The target is a DUF736 domain-containing protein.

Target sequence: MAQIGTFTVKNGTYTGTIRTMTINVKAQLVPNKDKGSDGAPHFRLYAGGAELGAAWRQDSKDGETPYLAVRLDDPSFAAPVRAAFFENENEGTGVLVWNRPKAG

Starting nanobody (numbered sequentially, not by an antibody scheme): QLQLVESGGGLVQPGGSLRLSCEASGFTFDTLYSQWYRQAPGKQRELVAFIVLGGGTEYADSVKGRFTISRDNAKNTVYLQMNSLRPEDTAIYYCAKDVVVRGGLEDYWGKGTPVTVSS

Predicted structure:
Amino acid sequence: MAQIGTFTVKNGTYTGTIRTMTINVKAQLVPNKDKGSDGAPHFRLYAGGAELGAAWRQDSKDGETPYLAVRLDDPSFAAPVRAAFFENENEGTGVLVWNRPKAG
Amino acid sequence: QLQLVESGGGLVQPGGSLRLSCEASGFTFDTLYSQWYRQAPGKQRELVAFIVLGGGTEYADSVKGRFTISRDNAKNTVYLQMNSLRPEDTAIYYCAKDVVVRGGLEDYWGKGTPVTVSS
């Protein structure tokens, strides 16, 4: 597994950088205000003006949600990237982590 | 031990339907993604559908409108309802789960269930 991004939050929007061997972009997780259904993403992820992906908040039984499910996709990717975003509410930060899928 | 067991595959005629099941056992971690993949002979494994813990779903374009992923948390089971099946849907179908472990992700896979769509 690898940490591929770090973010800070202000007014509900996470801003940060996604960095890998081939990616180094500023990115934002922006709240999705026009949530039309229960399955709709809670955030959209942008790099500049381009939408790169979406995120879904995971509600826990105790009312604390430590993470988001994040999907990234771009024409330069060989396949969509699935990642997790771990929030640290006390510090107003978050980290994006990725794991290579096992060969099937 | 952690196990995913798929069932419900078989031989079906074009236009038919199958419902695949994936029963999970031994998972004590939060499951972030539950997924169905398929792999046809000589092809790469491809994502068919996923469902996240909060209920969000996504589908491959080739199956939208025909396949539906769902779950029954009381039975620890994820389903793939496959309607209007076509010969190109022929593949081994795999269940996979991405779980949160020690601040990261790990994936677990079933052994697969074969689906053949042929007249």

All structures and binding changes here are computed by a model, not measured.

## Mutant 1

G54F/V100L is predicted to be harmful relative to the starting design, which serves as the reference until a mutant improves on it. Binder Gly54 in CDR2 only grazes the target, while Val100 in CDR3 packs against target Tyr67 and Phe86. Both replacements add bulk that may not fit, but the mutant cannot be placed reliably.

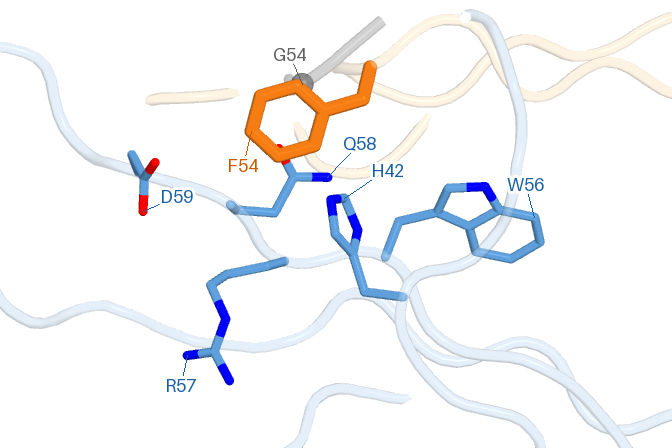
G54F near target Trp56, Arg57 and Gln58, with the old side chain gray, the new one orange and target residues blue. The close-ups each come from a single predicted structure, whose polar contacts are dashed; the text follows the consensus of the predictions, so the two can differ.

## Mutant 2

With Y33V/T57A, the modelled interaction gets weaker. Binder Tyr33 in CDR1 rests on target Ala69 and Arg82 and hydrogen-bonds to the backbone of Val70 and Ala83. Valine lacks both its reach and its hydroxyl. That probably matters more than trimming the peripheral CDR2 residue Thr57, although the new pose is uncertain.

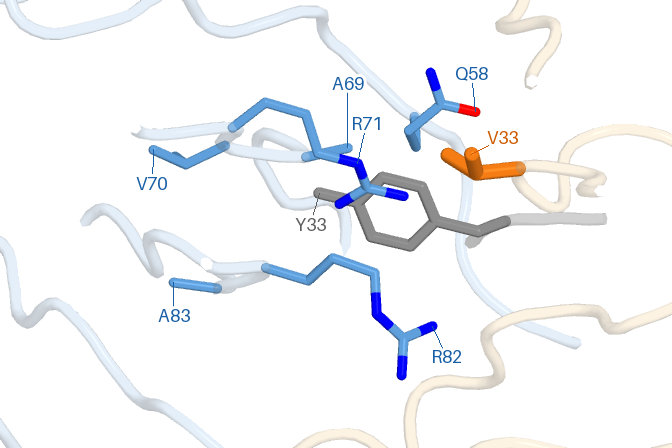
Y33V beside target Ala69, Val70, Arg82 and Ala83.

## Mutant 3

D30A/G55D is expected to reduce affinity. Binder Asp30 in CDR1 brushes target Tyr67, and Gly55 in CDR2 brushes target Gly39. Such light contacts do not explain the result, and no dependable mutant structure emerges.

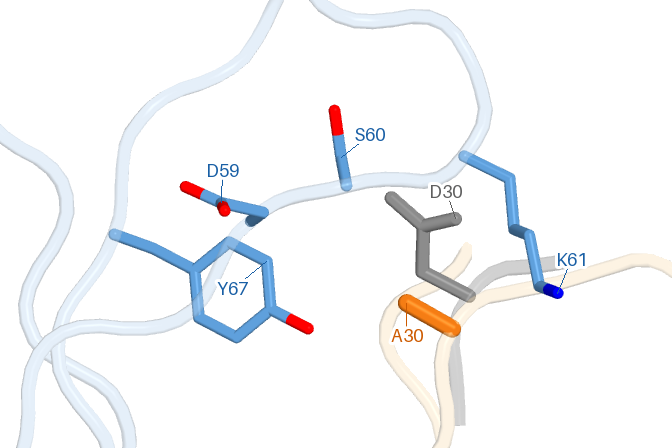
D30A near target Ser60, Lys61 and Tyr67.

## Mutant 4

Y33W/D98S weakens the modelled interaction. Serine cannot keep the salt bridge from CDR3 Asp98 to target Arg82, and tryptophan may be too large for the space binder Tyr33 fills beside that arginine. With the pose unresolved, either edit could be responsible.

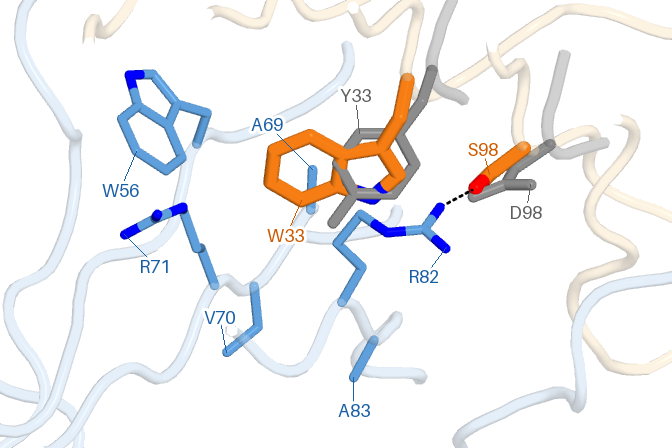
Y33W/D98S with target Ala69, Arg71 and Arg82.

## Mutant 5

Y33I/Q35Y/L53P is predicted to be harmful. In the reference, Tyr33 and Gln35 of CDR1 both lie against target Arg82, and Gln35 also hydrogen-bonds to it. Leu53 in CDR2 meets target Gln58 through packing and a backbone hydrogen bond. The edits may disturb both sites, particularly as proline restricts the backbone, but the new contacts are unknown.

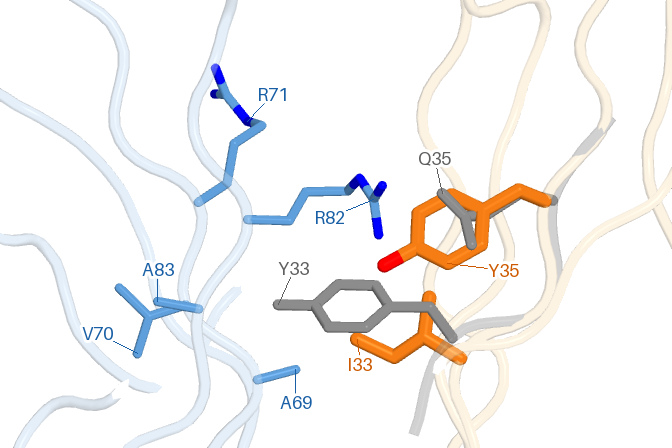
Y33I/Q35Y laid onto the reference pose, near target Ala69 and Arg82.

## Mutant 6

Lower affinity is expected for D98E/G103D/D107T, all in CDR3. The edits lengthen the acid that pairs with target Arg82, add charge near the nonpolar target Phe86 and Val97, and replace the aspartate lying against target Pro101 and Lys102. Any of these could be costly, and there is no trustworthy pose to decide among them.

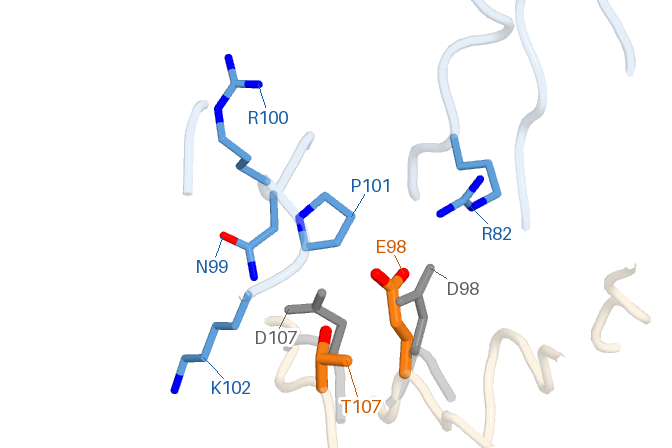
D98E/D107T with target Arg82, Pro101 and Lys102.

## Mutant 7

The modelled interaction gets weaker with Y33F/L105N. Phenylalanine keeps the ring of binder Tyr33 but drops its hydroxyl. Leu105 in CDR3 covers target Ala83 and Ala84, a nonpolar patch that may suit asparagine poorly. The mutant's placement is doubtful, so neither edit can be blamed alone.

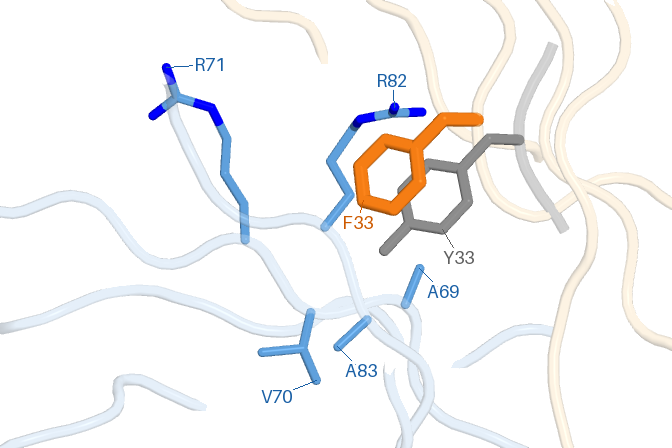
Y33F beside target Val70, Arg82 and Ala83.

## Mutant 8

F50Q/V100M/L105Y is expected to reduce affinity. It alters hydrophobic packing across the binder: Phe50 of CDR2 on target Arg71, Val100 on target Tyr67 and Phe86, and Leu105 on target Ala83 and Ala84. Longer or more polar side chains may fit these surfaces less well, though no reliable complex is obtained.

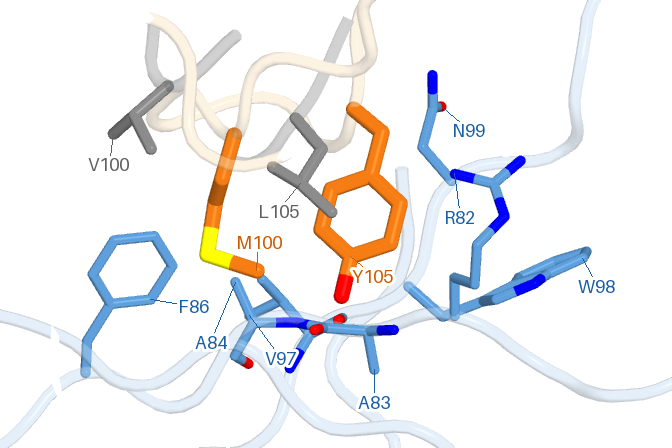
V100M/L105Y laid onto the reference pose, near target Ala83, Ala84 and Phe86.

## Mutant 9

Y33F/E58T/D107E makes the modelled interaction much stronger, and this mutant becomes the reference. Binder Phe33 packs on target Ala69, Arg82 and Ala83 without tyrosine's hydrogen bonds. In CDR2, Thr58 trades a salt bridge with target Arg71 for a hydrogen bond, and packing on target Trp56 for Pro80. Binder Glu107 reaches target Arg82 to form a salt bridge, while binder Gln35 loses its hydrogen bond there.

Elsewhere, binder Asp30 gains packing and a hydrogen bond with target Lys61, and the binder's Thr31 backbone bonds to target Gln58. The gain may reflect a better overall seating and cannot be assigned to one edit.

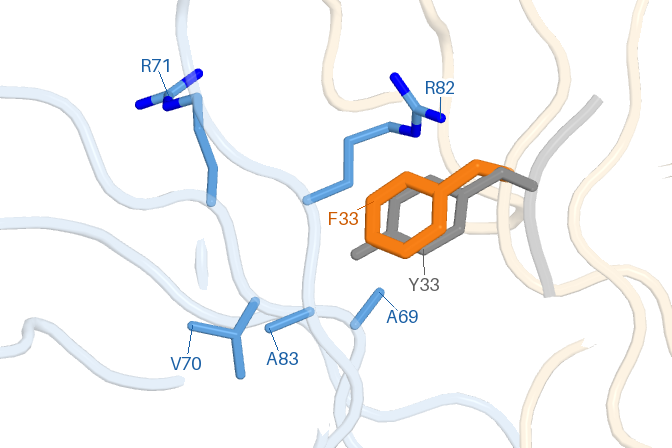
Y33F beside target Ala69, Arg82 and Ala83.

## Mutant 10

D30R/G55L/G56I is predicted to be very harmful. Binder Asp30 now sits against target Ser60, Lys61 and Tyr67, hydrogen-bonding to Tyr67 and the Lys61 backbone. Arginine would bring positive charge toward that lysine, and replacing two CDR2 glycines could strain the loop. Both ideas are inferences, since the pose is unsettled.

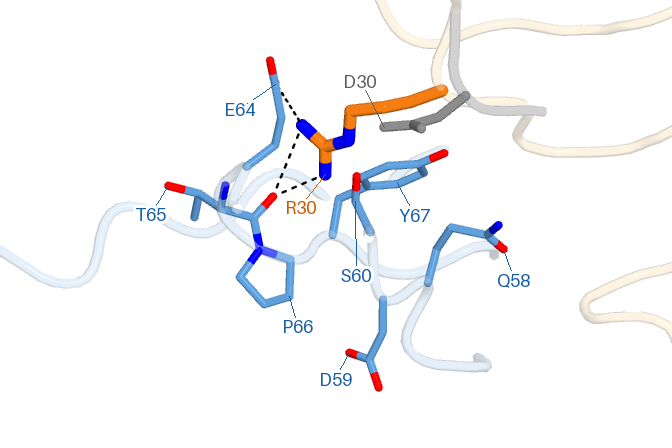
D30R near target Asp59, Ser60 and Tyr67.

## Mutant 11

F33Y/G103R/E107D is expected to enhance affinity and is carried forward. Binder Tyr33 regains its bonds to the backbone of target Val70 and Ala83. Binder Arg103 lies on target Phe86 and bonds to the Glu87 backbone, where glycine offered almost nothing. Binder Asp107 gives up the salt bridge to target Arg82 but bonds to Asn99 and engages Lys102 more fully.

Binder Gln35 also recovers its bond to target Arg82, and framework Arg45 reaches the target's Lys102 backbone, although binder Thr31 loses its bond. Of the previous accepted edits, only E58T remains.

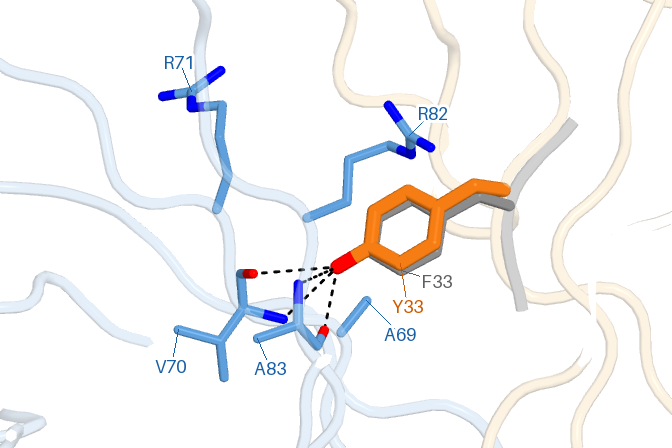
F33Y beside target Val70, Arg82 and Ala83.

## Mutant 12

With D30T/D107E, the modelled interaction gets much weaker. Binder Thr30 packs on target Gln58 and Tyr67 but loses aspartate's hold on Ser60 and Lys61. Binder Glu107 pairs with target Arg82 while losing the Asn99 bond and some Lys102 contact. Binder Arg45 and Arg103 also lose hydrogen bonds to the target backbone, and the new salt bridge apparently cannot offset these losses.

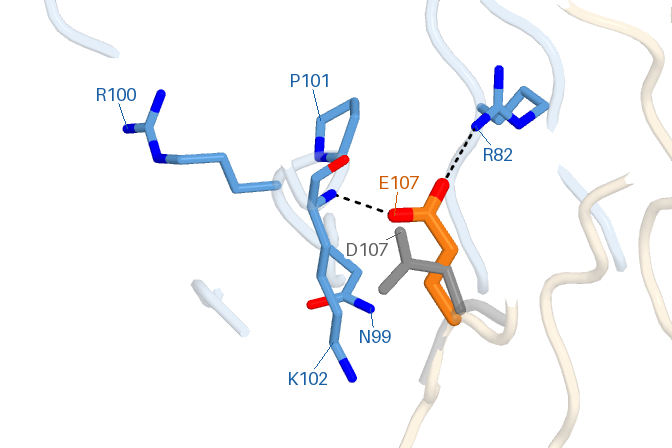
D107E with target Arg82, Asn99 and Lys102.

## Mutant 13

V100L/R103G/G104E is expected to reduce affinity sharply. All three CDR3 positions lie near target Phe86. The edits enlarge Val100, remove the Arg103 side chain and put a charge beside the target's aromatic ring. Poorer packing is plausible, but the model cannot position this mutant with confidence.

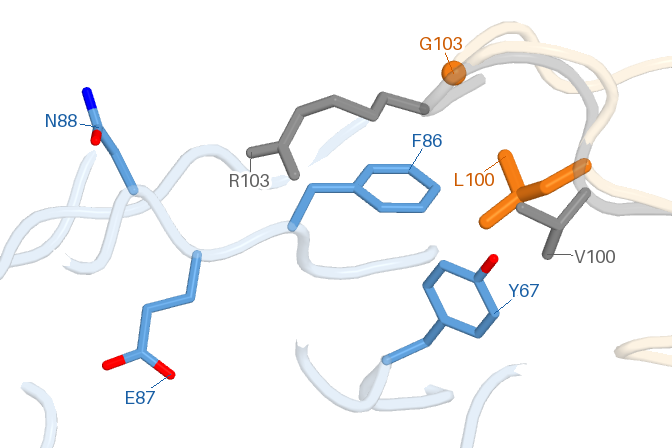
V100L/R103G laid onto the reference pose, near target Tyr67, Phe86 and Glu87.

## Mutant 14

L53G/G54S is predicted to be helpful and gives the new reference. Binder Gly53 exchanges leucine's packing on target Gln58 for a backbone hydrogen bond, while Ser54 only skims the surface. The binder's Thr31 backbone also bonds to Gln58 again, and binder Arg103 gains a bond to the backbone of target Phe86. Binder Phe50 loses its packing on target Pro80, and binder Thr57 its backbone bond to target Arg71. Glycine may let CDR2 settle more comfortably, though the two edits are not tested separately.

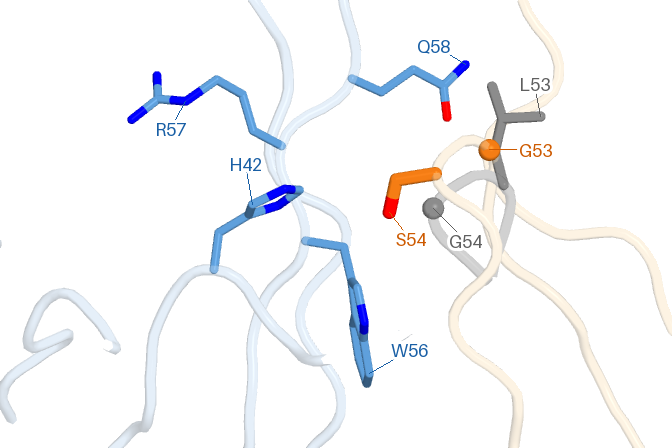
L53G/G54S near target His42, Trp56, Arg57 and Gln58.

## Mutant 15

A large drop in affinity is expected from G56W/T58R/D107E. The binder's new tryptophan packs on target Trp56 and Arg71. Binder Arg58 forms a salt bridge with target Asp73, but loses threonine's hydrogen bond to Arg71 and puts like charges close together. Binder Glu107 again exchanges target Asn99 for Arg82, and binder Arg45 and Arg103 lose bonds. Repulsion and lost hydrogen bonds may outweigh the added contacts.

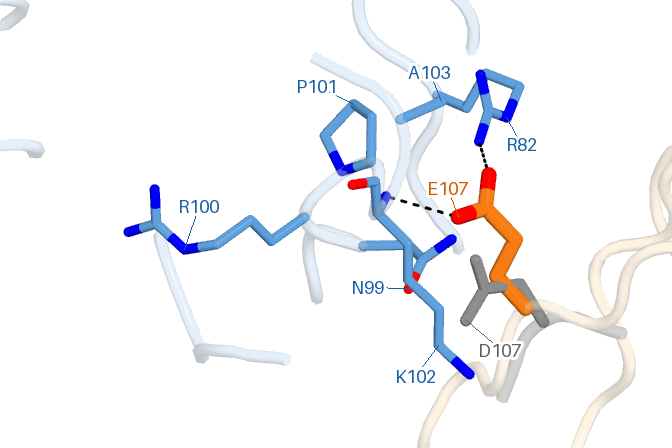
D107E with target Arg82, Asn99, Pro101 and Lys102.

## Mutant 16

S54H/T58L/D107E weakens the modelled interaction greatly. Leucine's side chain cannot replace the hydrogen bond from binder Thr58 to target Arg71, histidine adds bulk near target His42, and glutamate may disturb the fit at target Asn99. Without a credible pose, these explanations stay tentative.

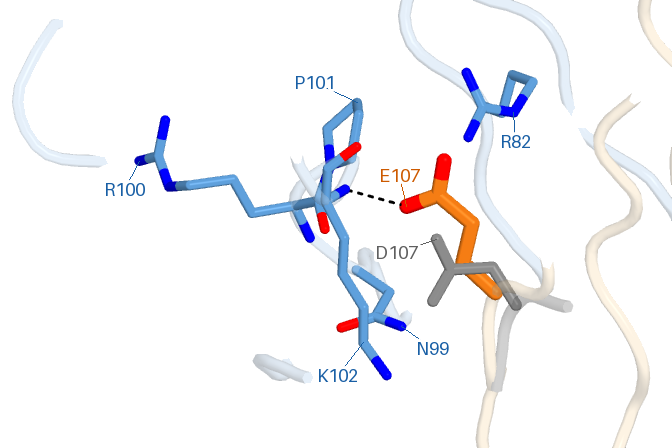
D107E near target Arg82, Asn99 and Pro101.

## Mutant 17

V100I/D107W is predicted to be highly harmful. Isoleucine adds bulk against target Tyr67 and Phe86, and tryptophan puts a large ring where binder Asp107 hydrogen-bonds to target Asn99 and Lys102. The latter seems the more disruptive edit, but the mutant's contacts cannot be established.

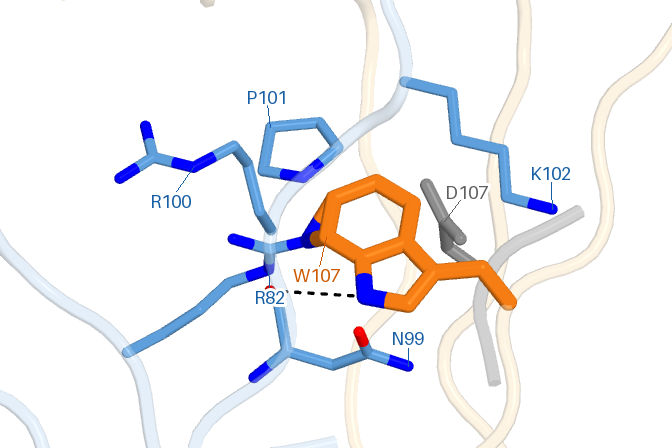
D107W beside target Asn99, Pro101 and Lys102.

## The resulting design

Mutant 14 is the best overall. It carries L53G/G54S/E58T/G103R relative to the start, with a confidently predicted interface and a much stronger modelled interaction.

Final sequence: QLQLVESGGGLVQPGGSLRLSCEASGFTFDTLYSQWYRQAPGKQRELVAFIVGSGGTTYADSVKGRFTISRDNAKNTVYLQMNSLRPEDTAIYYCAKDVVVRRGLEDYWGKGTPVTVSS

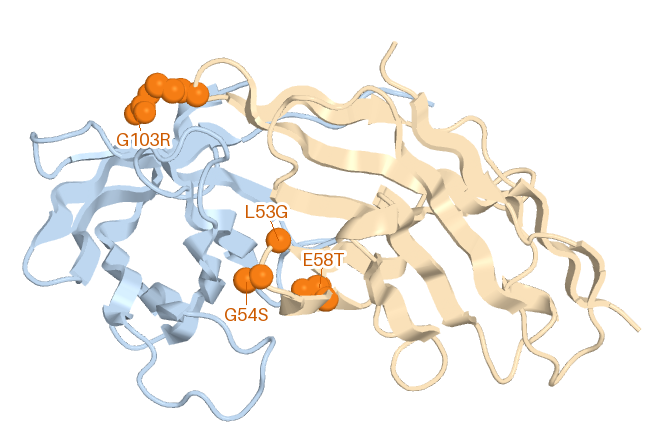
The final complex, with the target pale blue, the binder pale orange and side chains that differ from the start as orange spheres.

## What this target wants

The predictions favor a binder that surrounds target Arg82 with an aromatic ring at 33 (tyrosine in the best design), an aspartate at 98, and hydrogen bonds from Gln35 and Tyr37. Nonpolar binder residues Leu32, Val52, Val100 and Leu105 cover the strand surface formed by target Trp56, Tyr67, Ala69, Ala84 and Phe86.

Around this core, they favor binder Asp30 at target Lys61, Gly53 at target Gln58, Phe50 and a small polar Thr58 at target Arg71, Arg103 along target Phe86 to Asn88, and Asp107 at target Asn99 and Lys102. Glutamate at 107 appears in one improved mutant, but every later mutant carrying it fares much worse.

The predictions argue against aliphatic or oversized residues at binder position 33, anything larger than valine at 100, bulk at 54 to 56, and positive charge at 30 or 58. Because every mutant combines edits, these single-position preferences remain inferences.